Changing side chains on a minibinder for acyl-CoA thioesterase

The target is an acyl-CoA thioesterase from Pseudomonadota: MSKSPINKSQVHTMAKHQLVRQNSLTLYLRVRYSECDAQGVVFNARYADYADLAATEYLRALIGDYSELQKHGFENQVVSYHIDWNRAAVFDDVLSITVSTTHVGNTSFQFSLECSKRADKAWQTVANISITYVCVCAKSFEKQAIPTWLENAFAKSFSRSVNQAG

The starting binder has 79 residues: SRKRISVRYDDEERPGRQSDDGKRKLTVPFKADDGERYRLFLELEDVDPSRRIESVNVDVELEDDEVEDLDVVVIYEDN

A model of the two together, with the target as the first chain:
Amino acid sequence: MSKSPINKSQVHTMAKHQLVRQNSLTLYLRVRYSECDAQGVVFNARYADYADLAATEYLRALIGDYSELQKHGFENQVVSYHIDWNRAAVFDDVLSITVSTTHVGNTSFQFSLECSKRADKAWQTVANISITYVCVCAKSFEKQAIPTWLENAFAKSFSRSVNQAG
Amino acid sequence: SRKRISVRYDDEERPGRQSDDGKRKLTVPFKADDGERYRLFLELEDVDPSRRIESVNVDVELEDDEVEDLDVVVIYEDN
Repeated sequence: MSKSPINKSQVHTMAKHQLVRQNSLTLYLRVRYSECDAQGVVFNARYADYADLAATEYLRALIGDYSELQKHGFENQVVSYHIDWNRAAVFDDVLSITVSTTHVGNTSFQFSLECSKRADKAWQTVANISITYVCVCAKSFEKQAIPTWLENAFAKSFSRSVNQAG
Repeated sequence: SRKRISVRYDDEERPGRQSDDGKRKLTVPFKADDGERYRLFLELEDVDPSRRIESVNVDVELEDDEVEDLDVVVIYEDN
């Protein structure tokens, strides 16, 4: 039997589908003195800044011009950051931050970001980050459905990099 | 290749908004056996609009970068 029986809380449901290769953007950046704490490592909260930089470039790749959000009277509000730190990074490390979309809901969407550093011919994970956004009307700040044009942008297929390490 | 993916459905994390048309959208990222990463966009139809979705189980079979078979099971929250 190829399928488990379902109970009343589990319901087979019809779905339209579209399969695409996962899009992503990798931002490369170099750690600066001002980003390090007294122990000589990147201060934990700095990773939110790195995430914002990478997410901004990723959104630009999705929609072309970041001002498109303003033109449509539309605003994405960050409602949460989740950061898991795995390894330290230090001054002059080159970080790679790979961003992709992991969830697109009715009014919200989520990016996943993997931050890695180069060590001896391999990339080692430094942090895993997720950012959750909610679409709001720019005037009222009430939640609204993700507009179709932005929803379509999430379905684009690409793999890009942006080098800001030097 | 066949993948079974369970996705927690946390759309409407601010409860109080429901689609009355019985449709819900979600995106299912997964890694296929060949190492390629995909995103499966789903529009669920005939979802019970009076019930809250806890998770969605997706069973997808790929052949040559296309969906060959797809089964979707919605798991509703108990009251």

The site centres on an extended stretch near the target's N-terminus. Binder residues 72 to 76 form backbone hydrogen bonds along target Ser9 to Thr13, and binder residues 37 to 45 do the same along Met14 to Gln22. Binder side chains cover target His17 and Leu19 and reach the helix bearing Phe154.

All the structures and effects described here are computed, not measured. Each trial starts from the working design, meaning the best one so far.

1. Does leucine in place of Val73 reduce binding to the target? No, predicted binding holds. Valine at this strand position rests against target Gln10 and His12. The longer leucine also reaches Val11, to no evident benefit, so valine stays.

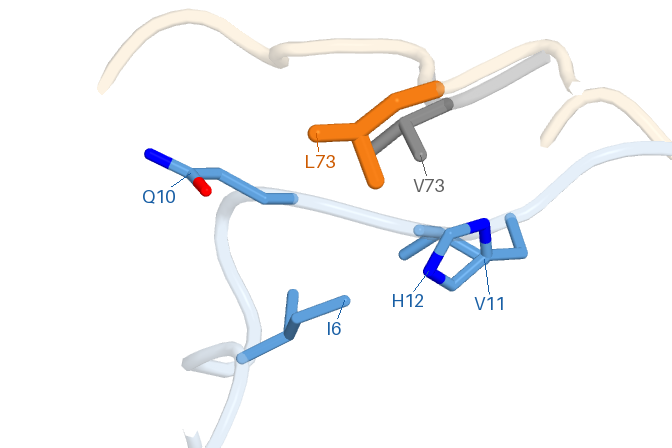
Leucine in place of Val73 near target Gln10, Val11 and His12, with the old side chain gray, the new one orange and target residues blue. Only one of the repeated predictions is pictured each time, with dashes for its possible hydrogen bonds; the discussion ignores those that don't recur across predictions.

2. Would proline in place of Arg14 disrupt binding? No, modelled binding looks undisturbed. The loop arginine has no lasting contact with the target, while proline meets target Lys143. That makes little difference, and the change is not kept.

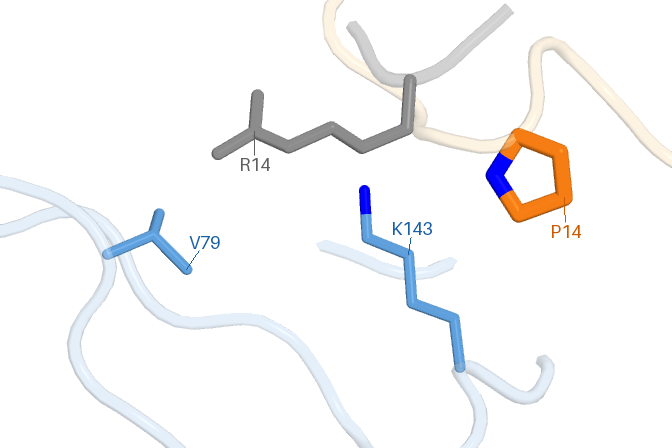
Proline in place of Arg14, with target Val79 and Lys143.

3. Would proline in place of Asp33 and phenylalanine in place of Tyr38 leave the binder binding any differently? Yes, it is predicted to bind more strongly. Loop position 33 has no steady target contact either way. Without its hydroxyl, the ring at 38 still lies against target Leu19 and Arg21 and adds Val20, although binder Asp65 loses its salt bridge to Arg21. A more hydrophobic ring or a stiffer loop could be responsible. Both changes are kept.

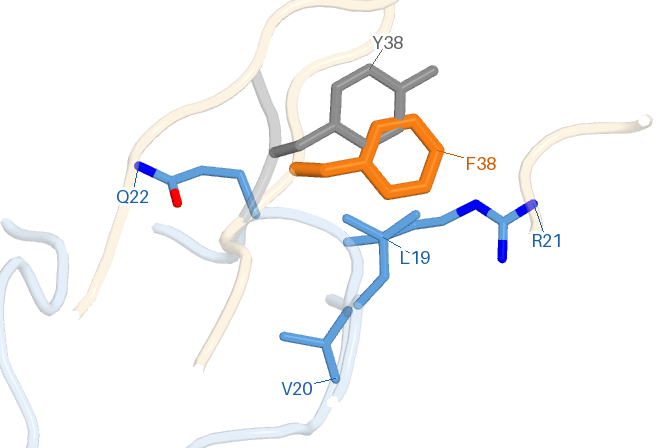
Phenylalanine in place of Tyr38, with target Leu19, Val20 and Arg21.

4. Is the variant with leucine in place of Arg39 and threonine in place of Ile75 going to bind worse? No, it is expected to bind better. Leucine gives up arginine's hydrogen bonds to the backbone of target Arg21 and Phe154, but still pairs with Val20 and touches Gln22. Nearby, binder Phe41 gains contact with target Gln18, Phe154 and Ala155, perhaps because leucine leaves it room. Threonine, well suited to strands, keeps target Gln10 and adds Lys8. Either change could be helping, and both carry forward.

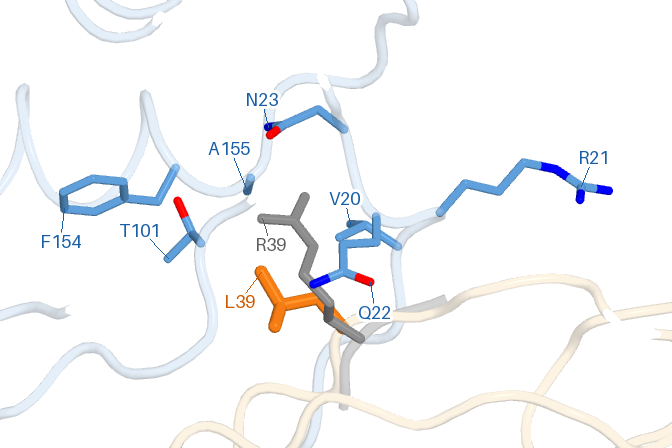
Leucine in place of Arg39, with target Val20, Gln22 and Phe154.

5. Imagine the working design with arginine in place of both Leu39 and Glu66. How would its affinity compare? Predicted affinity is far lower. Arg39 hydrogen-bonds to the backbone of target Thr101 and Phe154, while binder Phe41 loses Phe154. Position 66 only grazes target Leu19 before and after, though its charge reversal may also matter. Neither change is kept.

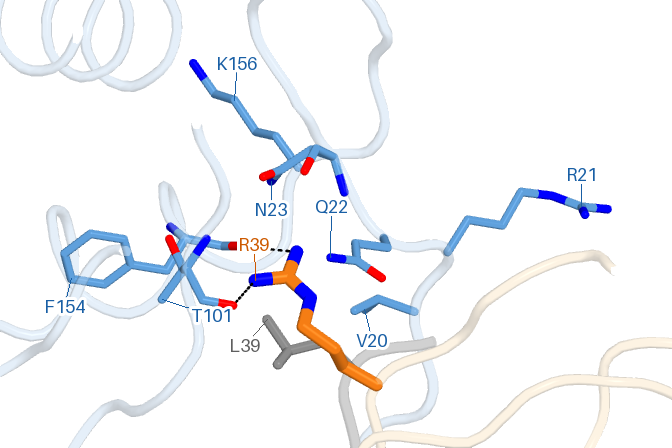
Arginine in place of Leu39, with target Val20, Thr101 and Phe154.

6. Does asparagine in place of Asp64 reduce binding? No, it increases predicted binding. This removes a negative charge from a binder loop, but neither residue steadily touches the target, so the contacts do not explain the gain. Asn64 joins the working design.

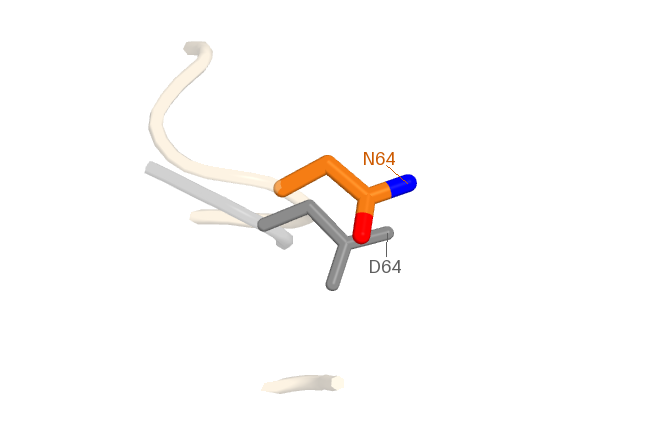
Asparagine in place of Asp64, with no target residue close enough to draw.

7. Would tyrosine in place of each of Gln18, Ser19 and Val47 disrupt binding? No, it enhances modelled binding. Ser19 has no steady partner, whereas Tyr19 lies against target Val79 and Val134, hydrogen-bonds to the Val79 backbone, and uses its own backbone to bond with Thr107 and Lys143. Binder Pro15 and Asp20 also gain contacts. Position 18 stays clear of the target and 47 still only brushes target Thr13, making Tyr19 the likeliest contributor, though it is not tested alone. All three are kept.

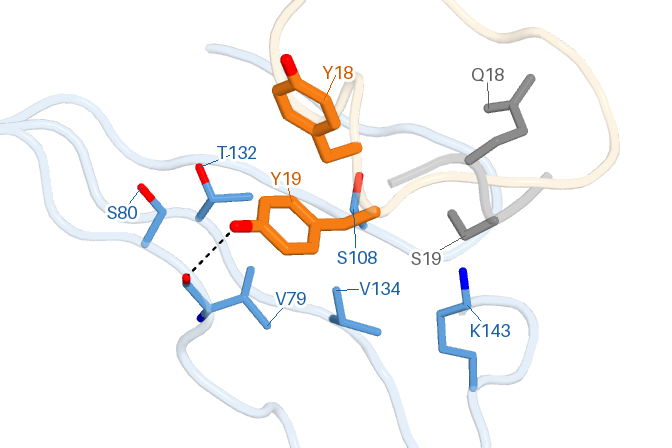
Tyrosine in place of Ser19 and Gln18, with the old binder overlaid on the new arrangement near target Val79, Val134 and Lys143.

8. Would isoleucine in place of Leu44 and leucine in place of Tyr76 make the design bind any differently? Yes, far more weakly in the prediction. Position 44 hardly meets the target in either form. Leu76 keeps the backbone pairing with target Ser9 but loses tyrosine's contact with Val11, suggesting that the ring's reach is useful. Both changes are dropped.

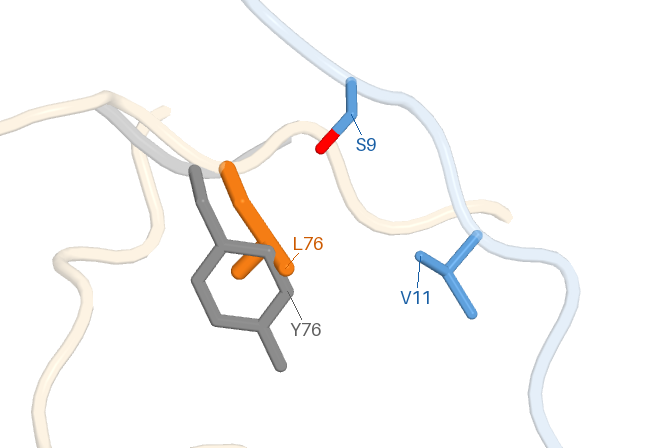
Leucine in place of Tyr76, with target Ser9 and Val11.

9. Is a variant with valine in place of Gly16, tyrosine in place of Phe38 and arginine in place of Leu39 going to bind worse? Yes, computed binding is far worse. Tyr38 keeps the same partners, and Arg39 bonds to the backbone of target Asn23 and Thr101. Val16 loses glycine's light touch on target His103 and Ser108, and binder Pro15 lets go of His103. The loop may need glycine's flexibility, but the effects cannot be separated. The working design stands.

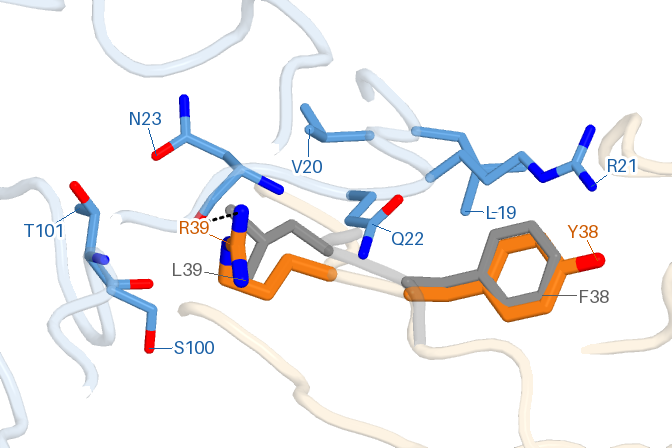
Arginine in place of Leu39 and tyrosine in place of Phe38, with target Leu19, Arg21, Asn23 and Thr101.

10. Suppose the binder differs only by valine in place of Phe41 and arginine in place of Asp78. How would its affinity compare? Expected affinity is far lower. Phe41 spans target Gln18, Val20, Val104, Phe154 and Ala155, while Asp78 holds Asn7 and Lys8. Valine may be too small for that largely hydrophobic patch, but the variant cannot be placed reliably, so its contacts are unknown. It is set aside.

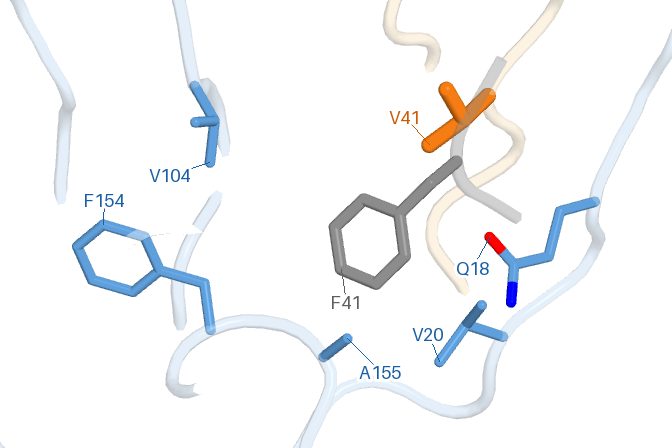
Valine in place of Phe41, with target Val20, Val104 and Phe154.

11. Do leucine in place of Arg37 and tyrosine in place of Val72 reduce binding? Yes, predicted binding falls sharply. Both original residues pair with the target backbone, Arg37 at Gln22 and Val72 at Thr13. The modelled complex is too uncertain to show what the replacements do, and neither is kept.

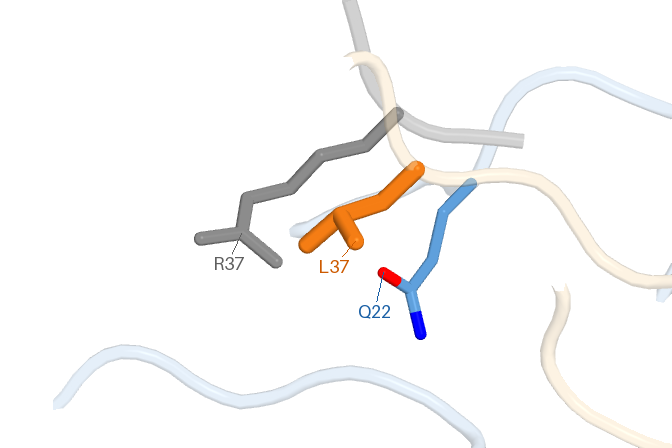
Leucine in place of Arg37, with target Gln22.

12. Would glutamate in place of Asp21 and histidine in place of Phe41 disrupt binding? Yes, modelled binding is badly disrupted. Asp21 hydrogen-bonds with target Asn106 and Thr107 and forms a salt bridge with Lys143. Glutamate, equally charged but longer, holds none of these. The more polar His41 keeps its backbone pairing and target Val104 but loses Val20, Phe154 and Ala155. Either loss could be costly, and both changes are discarded.

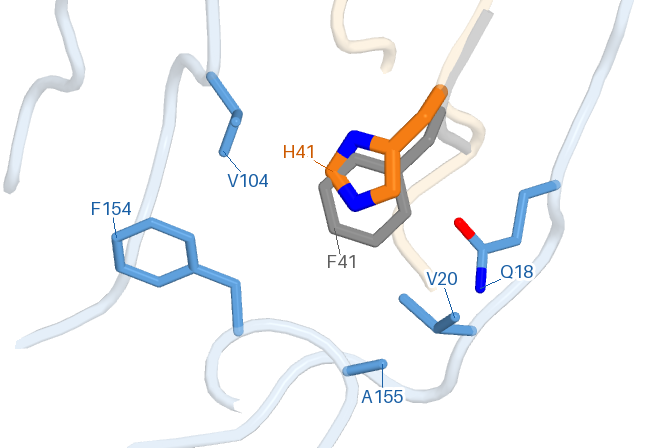
Histidine in place of Phe41, with target Gln18, Val104 and Phe154.

13. Would alanine in place of Leu40 and aspartate in place of Glu43 alter binding? Yes, it is predicted to be much weaker. Leucine sits against target Leu19, which the small alanine only skims. Asp43 preserves the backbone pairing with target Lys16, although aspartate generally suits strands less well. Lost packing or a less stable strand may be the cause. Neither change carries forward.

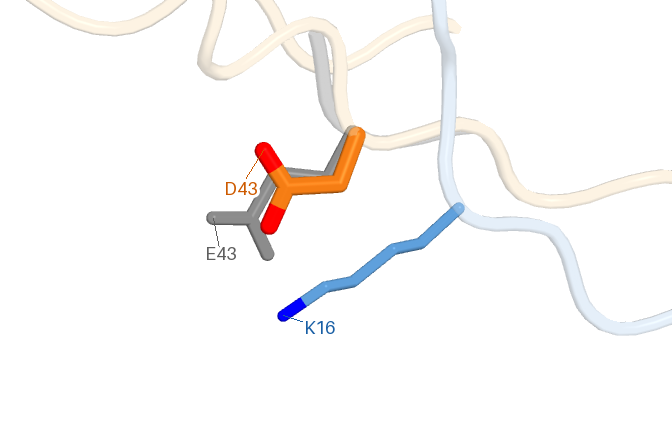
Aspartate in place of Glu43, with target Lys16.

14. Is the variant with serine in place of Tyr19 and arginine in place of Leu39 going to bind worse? Yes, it is expected to be far worse. Serine loses the ring's hold on target Val79 and Val134 and merely brushes Thr107, which plausibly loosens the loop. Arg39 trades contact with target Gln22 for a hydrogen bond to Asn23. The working design is unchanged.

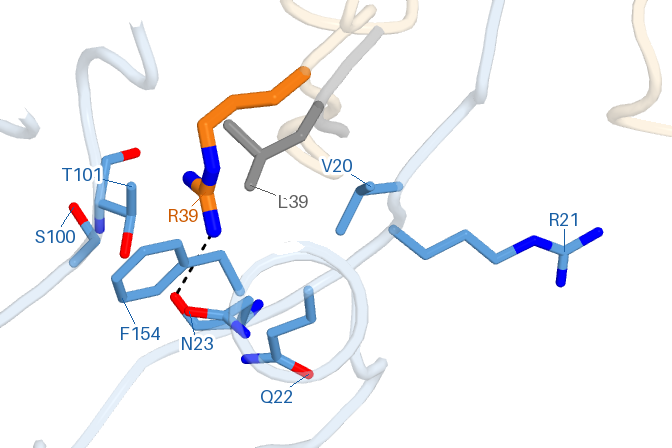
Arginine in place of Leu39, with target Val20, Gln22 and Asn23.

15. Imagine proline in place of Leu44 and glycine in place of Leu70. How would affinity compare? Computed affinity is much lower. Pro44 meets target Met14 more closely than leucine does, but binder Glu45 loses its backbone pairing with Met14, and Gly70 has no side chain to cover target His17. Both replacements tend to destabilize strands, a plausible explanation here. Both leucines stay.

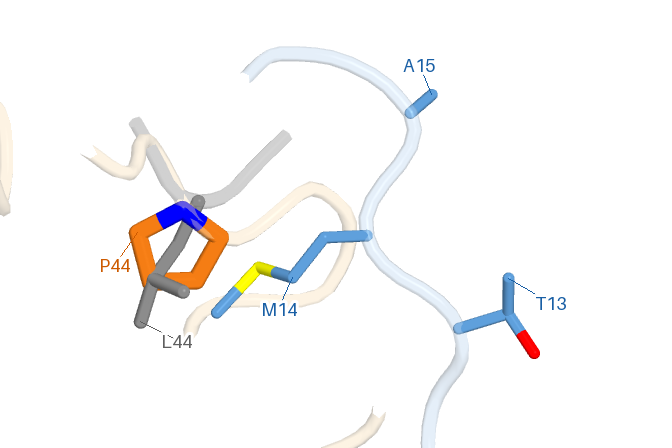
Proline in place of Leu44, with target Thr13, Met14 and Ala15.

16. Do asparagine in place of Val67, leucine in place of Val72 and aspartate in place of Tyr76 reduce binding? Yes, predicted binding drops greatly. The binder shifts, with position 67 losing target His17 and Leu19, 72 losing Thr13, and 76 losing Ser9 and Val11. Polar side chains may be poor partners for Leu19 and Val11, though no single change can be blamed. None is kept.

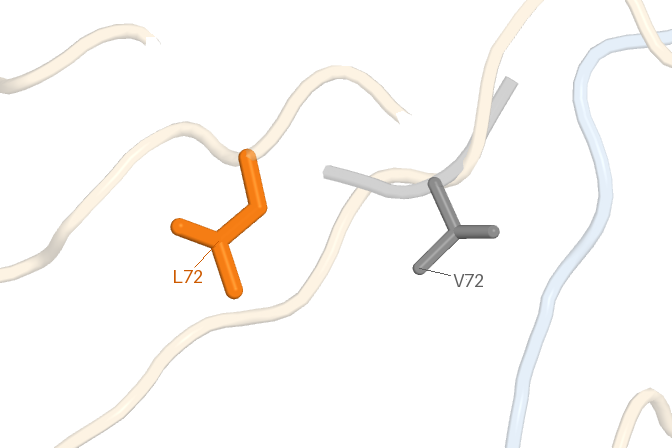
Leucine in place of Val72, with the old binder overlaid on the new arrangement and no target residue close enough to draw.

17. Would arginine in place of Leu39, on its own, disrupt binding? Yes, modelled binding is weaker, so leucine stays. Arginine gains a hydrogen bond to the backbone of target Thr101 but loses contact with Gln22, and binder Arg37 loses its pairing with Gln22. The long, charged side chain may unsettle this end of the strand. The larger falls in trials 9 and 14, from the same working design, suggest that their other changes also hurt, including the removal of Tyr19.

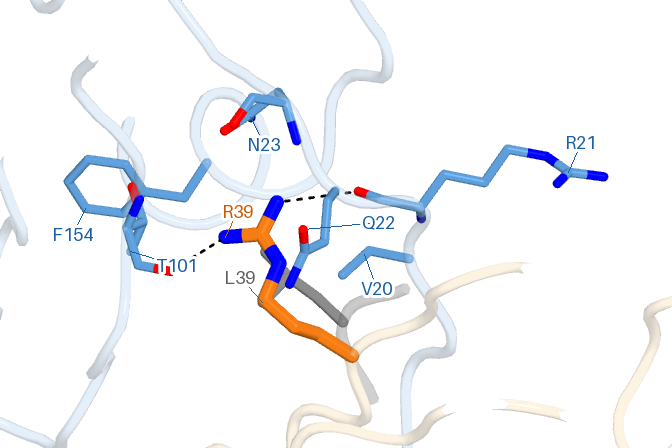
Arginine in place of Leu39, with target Val20, Gln22 and Thr101.

The best design overall comes from trial 7 and is predicted to bind far better than the start. It carries Tyr18, Tyr19, Pro33, Phe38, Leu39, Tyr47, Asn64 and Thr75.

Its sequence is: SRKRISVRYDDEERPGRYYDDGKRKLTVPFKAPDGERFLLFLELEDYDPSRRIESVNVDVELENDEVEDLDVVVTYEDN

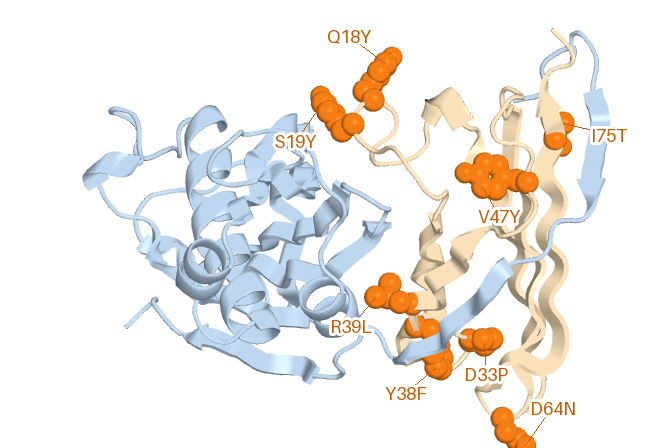
The final complex, with the target pale blue, the binder pale orange and side chains that differ from the start as orange spheres.

The predictions favor a binder whose strands pair with the target backbone from Asn7 to Gln22, backed by hydrophobic side chains. On the binder, that means phenylalanine at 41 for the patch around target Val20, Val104 and Phe154, with leucine rather than arginine at 39. Binder Phe38, Leu40, Val67 and Leu70 cover target Leu19 or His17, and binder Tyr76 reaches target Val11. The predictions also favor an anchored binder loop, with tyrosine at 19 against target Val79 and Val134 and a short, acidic aspartate at 21 beside target Thr107 and Lys143.

They disfavor smaller or more polar residues at the hydrophobic positions, and proline or glycine within the paired strands. Most of that evidence comes from combined changes, so the firmest lessons about single positions are the predicted preferences for leucine over arginine at 39 and asparagine over aspartate at 64.